A binder for this site on the thioesterase from Ignisphaera aggregans had to cover hydrophobic side chains set among charged ones, on a surface built from helices, strands and loops. Burying nonpolar surface is generally favorable, but any charge or backbone group stripped of water along with it needs a new partner.

The target sequence was: MVREDIPVALPSGIVCEDVYEVREEHVAKGVGTGVVEVLATPCMIMFMEVTAFKCIERFLPEGFTAVGTGVNVRHRNPAPQGTRVRVRAELLEQRGRVLIFRVVALLGDIVIGDGTHDKYIIEKNRFEEKALKILENVKSY

The starting design, a helical minibinder of 63 residues, was: QESDSEDDEEELEVLLLIAFFYRQIWIKLEENGGDSEAINAVASALLEVEARIQRVLERIANQ

Structure prediction before any mutation:
Amino acid sequence: MVREDIPVALPSGIVCEDVYEVREEHVAKGVGTGVVEVLATPCMIMFMEVTAFKCIERFLPEGFTAVGTGVNVRHRNPAPQGTRVRVRAELLEQRGRVLIFRVVALLGDIVIGDGTHDKYIIEKNRFEEKALKILENVKSY
Amino acid sequence: QESDSEDDEEELEVLLLIAFFYRQIWIKLEENGGDSEAINAVASALLEVEARIQRVLERIANQ
């Protein structure tokens, strides 16, 4: 078994919440059925991803970040434009650089969506070096 | 199958970079009240990249 290079072990039981207003920019463009515009699924998931990142960001050492690497969520109920959606992220498990979250979006007692979300811890310096190489290759066209 | 685990690790690093930049773009669009179509398109593109990352991570784990 290859030894995992784990720069940090995050505390168990980390739970965070944040509140998002469903604004015009977050809604799915409808077909004009006369119904209220509602939160688009990709934006609901992004609220979950941002909440999960904020939850663990302060525990990452300098030079590290974490990026989303998967979601398995269900969009269960509509969240109308103008409402405030409460998003909860709970760190369930860390497997080396992989972080596994439970995520839930709520409007009052109504579950808007829920599921799991994964993140992967990365080093910013290697990340930036790679970005520069990619930019150099693109500019050579 | 082929012993190209270095290629999988390089692919992983590129995809993680792309995912990071899509997240930053989404955050900036959301903060600035960007167009709904742009915000949803960037979020959808990020989710597609995340699915690819997941498959690469699975390949690496099976080697």

All structures and binding changes here came from a computational model's assessment of each variant's interface, and none was measured.

Trial 1 combined F20W and L57A. On the binder's first helix, F20 lay against target T65 and V67, while L57 on the second helix touched target Y120. The prediction classed the pair as affinity-reducing. W20 kept only V67, A57 had no steady partner, and binder L16, L17 and E50 lost some packing. A bulkier ring and a shortened side chain may have unsettled the fit, though their effects could not be separated.

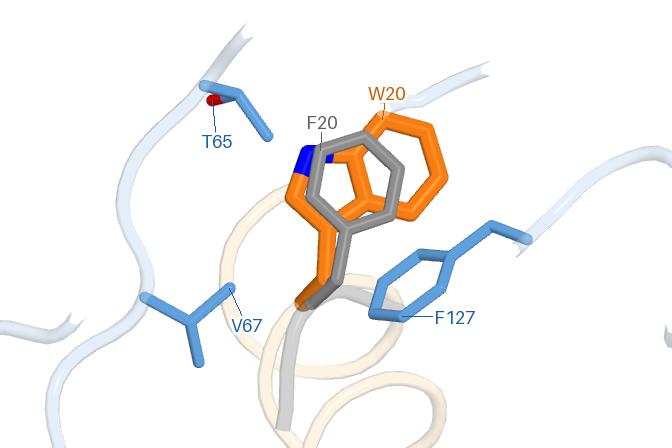
F20W beside target T65, V67 and F127, with the old side chain gray, the new one orange and target residues blue. Each close-up shows one of several predicted models, with close polar atoms joined by dashes; a bond that most other predictions lack is treated as absent in the text.

Trial 2 made S36Y and E50H on the second helix. S36 touched target E25 and hydrogen-bonded to the V27 backbone. E50 lay across target G68 and T69 and bonded to the G70 backbone, close to the like charge of E49. Together the mutations hurt predicted binding. Y36 spread over target E25 through A28, and H50 bonded to the G68 backbone, but binder E13 lost its salt bridge and N40 its backbone bond. Those losses perhaps outweighed the local gains.

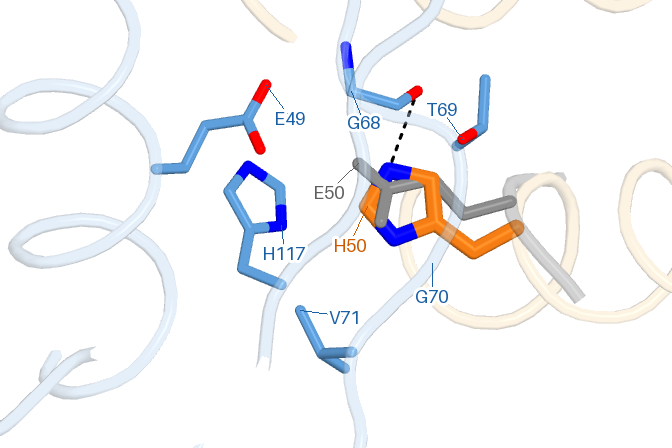
E50H beside target E49, G68, T69 and G70.

Trial 3 tested E50D alone, shortening the side chain that reached the backbone of target G70. It merited a look because it severely impaired modelled binding. The binder could no longer be placed reliably. Since the charge was unchanged, reach or geometry probably mattered here.

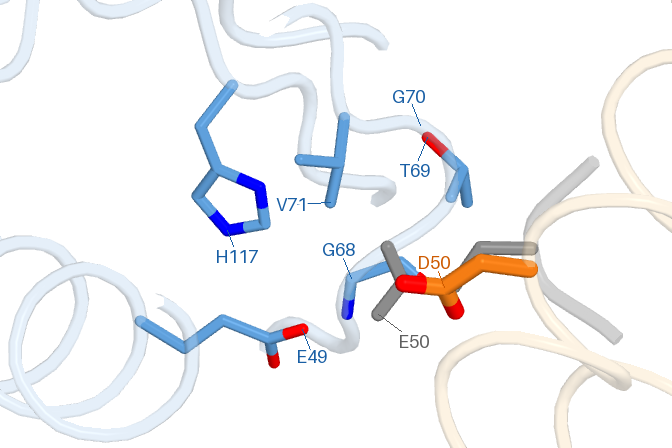
E50D with target E49, G68 through V71, and H117.

Trial 4 paired L17G with L47K. L17, on the first helix, touched target F127 and A131, and L47, on the second, rested on target P42 and I45. The variant was predicted to be strongly affinity-lowering, and no dependable bound arrangement emerged. Placing lysine's charge against a nonpolar patch was a plausible cause, though this pair did not isolate it.

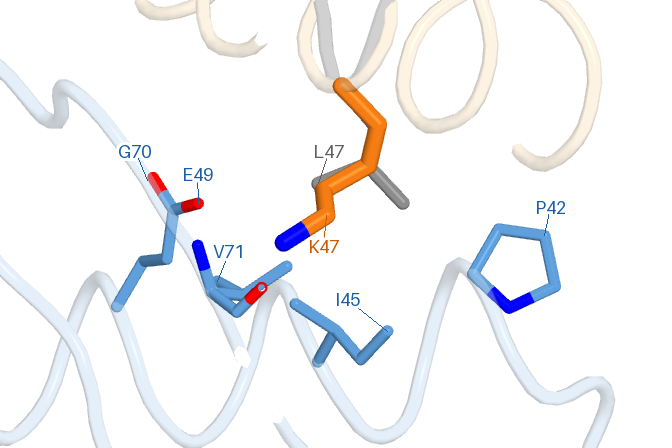
L47K laid onto the earlier design's pose, near target P42, I45 and E49.

Trial 5 introduced I53S on the second helix, where isoleucine leaned on T69 in a target strand. Its computed classification was affinity-enhancing, and it became the working design. S53 still touched T69, so the contacts did not explain the gain. A small polar residue may simply have suited the threonine and nearby backbone better.

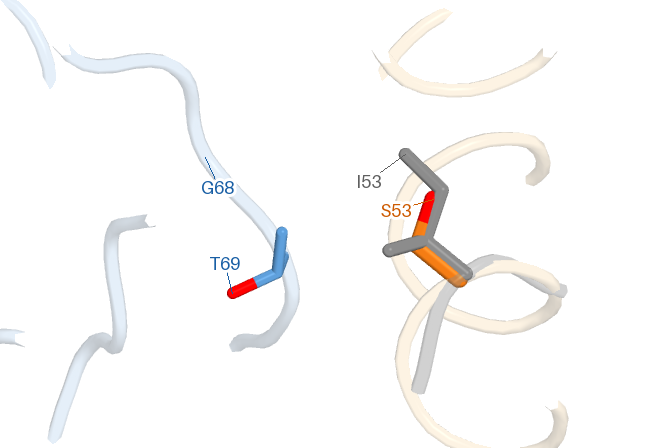
I53S next to target G68 and T69.

Trial 6 added W26L and E50Y to that design. W26, on the first helix, covered target M46, F47 and V50, while E50 lay along the target's G68 to G70 stretch. The pair badly hurt predicted binding. L26 retained only M46, and although Y50 hydrogen-bonded to target E49, binder L16, F20 and R23 all lost contacts. Removing the broad indole, crowding the strand with tyrosine, or both could have been responsible.

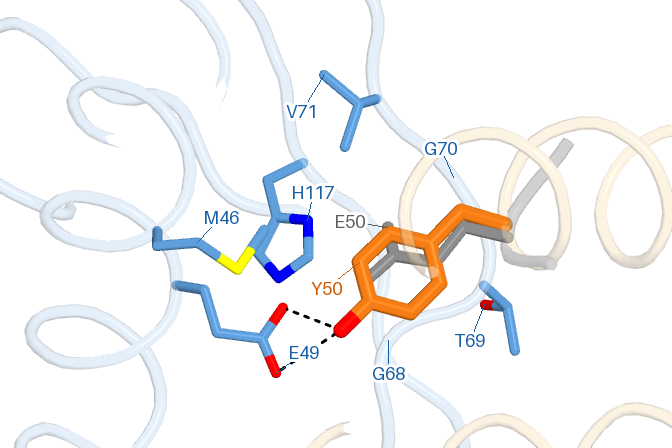
E50Y among target M46, E49, G68, T69 and V71.

Trial 7 made L16M on the first helix, where leucine sat among target V67, Y120, I122 and F127. The point of interest was that modelled binding hardly moved, so L16 stayed. Methionine kept those partners and added target T69, suggesting that either hydrophobic chain could fill the space.

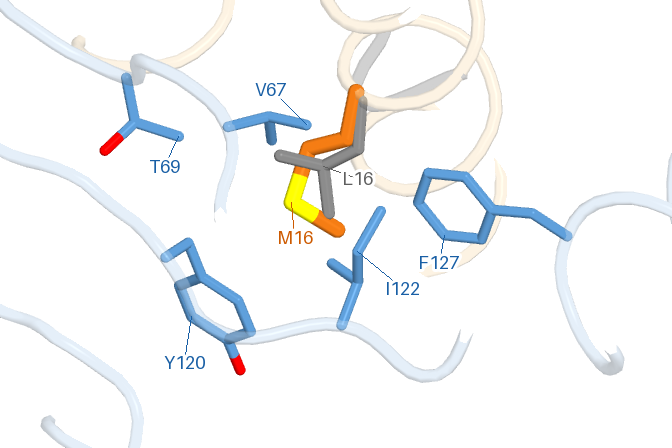
L16M among target V67, T69, Y120, I122 and F127.

Trial 8 tested E30L, replacing a first-helix glutamate that touched and hydrogen-bonded to target H26. The model marked this variant as sharply affinity-lowering. L30 only grazed target E25 and H26, while binder R23 lost target F53 and binder W26 lost target F47. A nonpolar side chain seemed poorly suited to this polar edge.

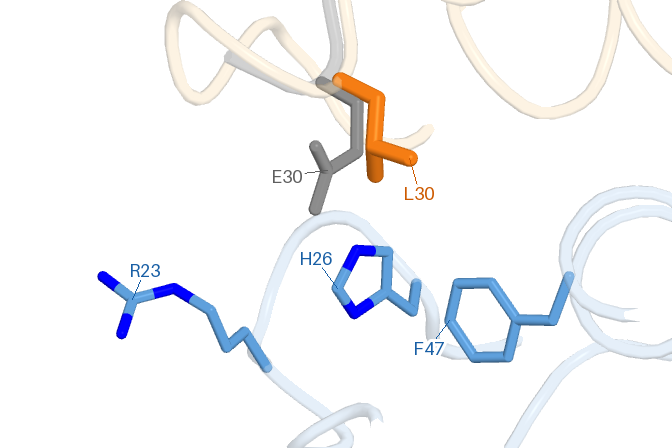
E30L with the target's R23, H26 and F47.

Trial 9 combined E13Q and L47K. E13, on the first helix, formed a salt bridge with target R126, and L47 covered target P42 and I45. The mutant was classed as greatly reducing predicted affinity, with no trustworthy placement of the binder. Both variants carrying K47 had now behaved this way, which pointed toward the lysine without a test of it alone.

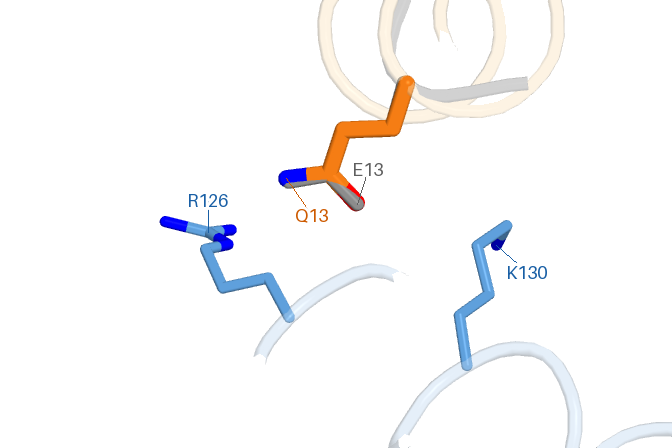
E13Q laid onto the earlier design's pose, near target R126 and K130.

Trial 10 made E30Q and L46D. E30 bonded to target H26, and L46 on the second helix touched target M46. Expected binding was essentially unchanged, and neither mutation was kept. Q30 scarcely reached target E25 and H26, D46 sat near the like-charged target E49, and binder L47 gained target V71. The H26 bond therefore looked dispensable here. Polarity at position 30 may have mattered more, unless D46 masked a loss.

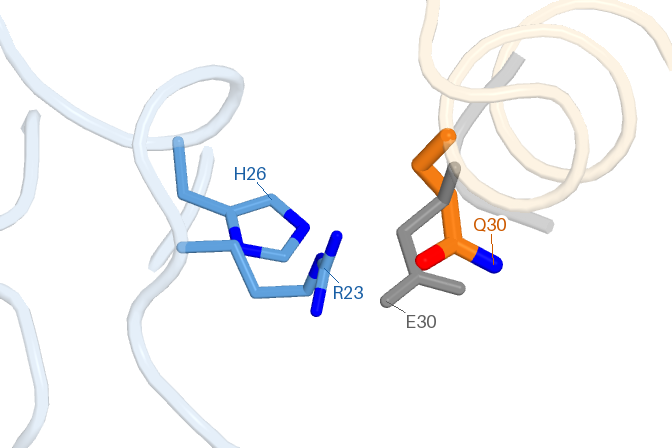
E30Q beside the target's R23 and H26.

Trial 11 joined L17G to N40H. L17 touched target F127, and N40 on the second helix bonded to the backbone of target V27. The pair deserved attention because it improved predicted binding, and both mutations entered the working design. H40 bonded to the backbones of target E25 and V27 and lay against H26 and C43, while G17 barely reached F127. Binder A19 gained target V67, and binder S36 bonded to the target E25 backbone. Histidine's fuller engagement was a likely contributor, but neither mutation was isolated.

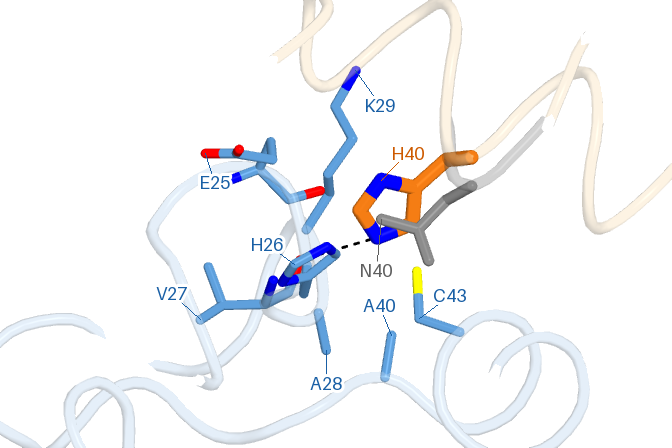
N40H beside target E25 through K29, A40 and C43.

Trial 12 enlarged two alanines with A19V and A43I. A19 on the first helix touched target V67, and A43 on the second touched target P42 and M46. The variant was computed to be strongly affinity-lowering. V19 kept V67 and I43 added target C43, while binder E30 came near the like charge of target E25. Branched side chains may have been too bulky where the two proteins approached closely.

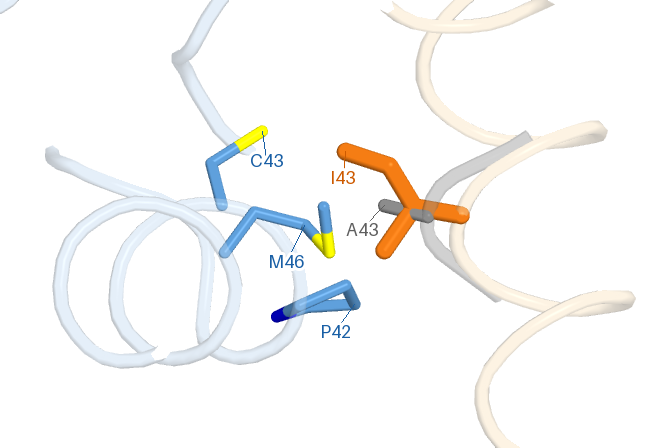
A43I against target P42, C43 and M46.

Trial 13 tested E13D, shortening a glutamate that by then bridged to target R126 and K130. The predicted class was affinity-neutral, and E13 stayed. D13 made only glancing contact with either partner, and binder E30 lost a salt bridge to target R23. These ion pairs apparently contributed little, as is common when water competes for them.

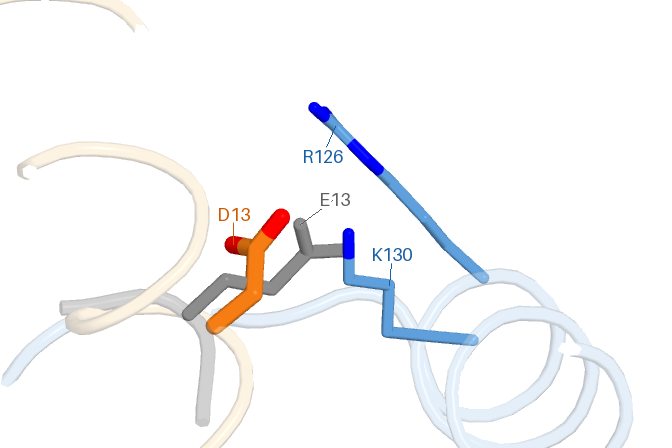
E13D near target R126 and K130.

Trial 14 brought in R23F and L47I. Binder R23, on the first helix, touched target F53 and bonded to T65 and the A66 backbone, but sat near the positive K119. L47 rested on target P42 and I45. The mutations helped modelled binding and were carried forward. F23 lay against target M46, E49, V50 and F53, and I47 kept leucine's partners, although some contacts elsewhere disappeared, including the bond from binder E50 to target G70. Aromatic packing and relief of charge repulsion plausibly explained the gain, but I47 could have shared in it.

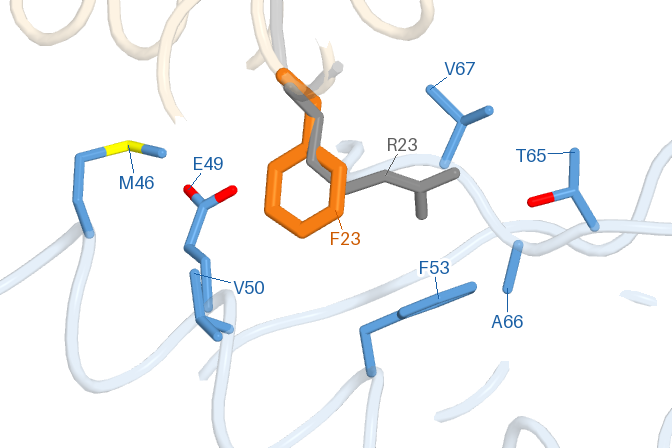
R23F among target M46, E49, V50, F53, T65 and A66.

Trial 15 made S44N on the second helix, where serine only brushed target P42. It was instructive in leaving predicted binding about where it had been, and it was not kept. N44 settled against P42, while binder F20 lost target F127, perhaps an even exchange.

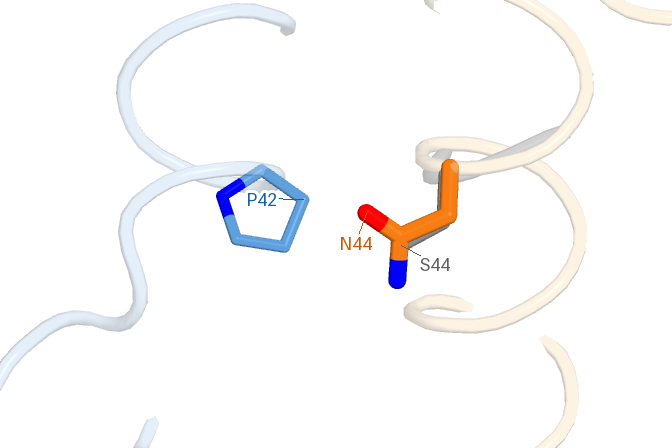
S44N next to target P42.

Trial 16 combined S44N with L46I, at positions that skimmed target P42 and touched target M46, respectively. The prediction marked the variant as affinity-preserving, and the working design stood. N44 again met P42, I46 kept M46, and binder F20 again lost target F127. Both positions seemed tolerant of substitution.

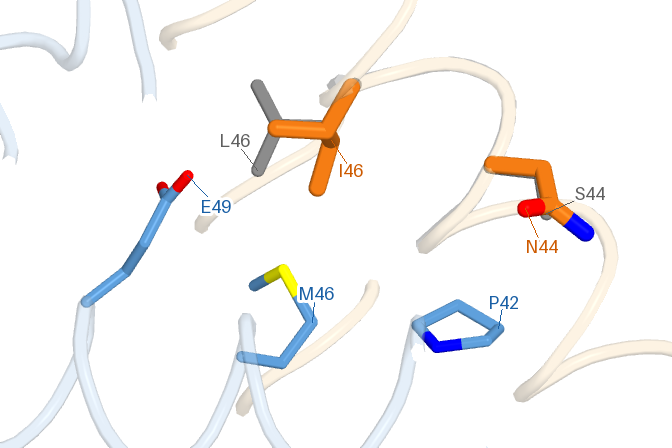
L46I and S44N with target P42, M46 and E49.

The best design overall came from trial 14 and carried L17G, R23F, N40H, L47I and I53S. It was predicted to bind far better than the start, with a confidently modelled interface.

Its sequence was: QESDSEDDEEELEVLLGIAFFYFQIWIKLEENGGDSEAIHAVASALIEVEARSQRVLERIANQ

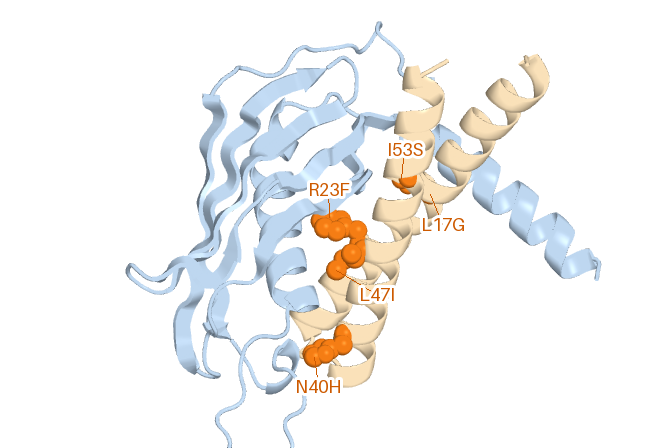
The final complex, with the target pale blue, the binder pale orange and side chains that differ from the start as orange spheres.

The predictions favored a hydrophobic center, with binder F23 and W26 over the target helix bearing M46 and V50, leucine or methionine at 16 and phenylalanine at 20 against target V67, and an aliphatic residue at 47 on target P42 and I45. Around that center they favored polar side chains: histidine at 40 toward the backbone of target E25 and V27, serine at 53 beside target T69, glutamate at 50 along the same strand, and a polar residue at 30. Binder positions 13, 44 and 46 allowed some latitude, and glycine at 17 was accepted alongside H40.

The predictions disfavored aspartate at 50 and leucine at 30, each tested alone. On the less direct evidence of paired mutations, they also argued against lysine at 47, rings at 50, a smaller residue at 26, tryptophan at 20 with alanine at 57, and added bulk at 19 and 43, even where a replacement made new contacts.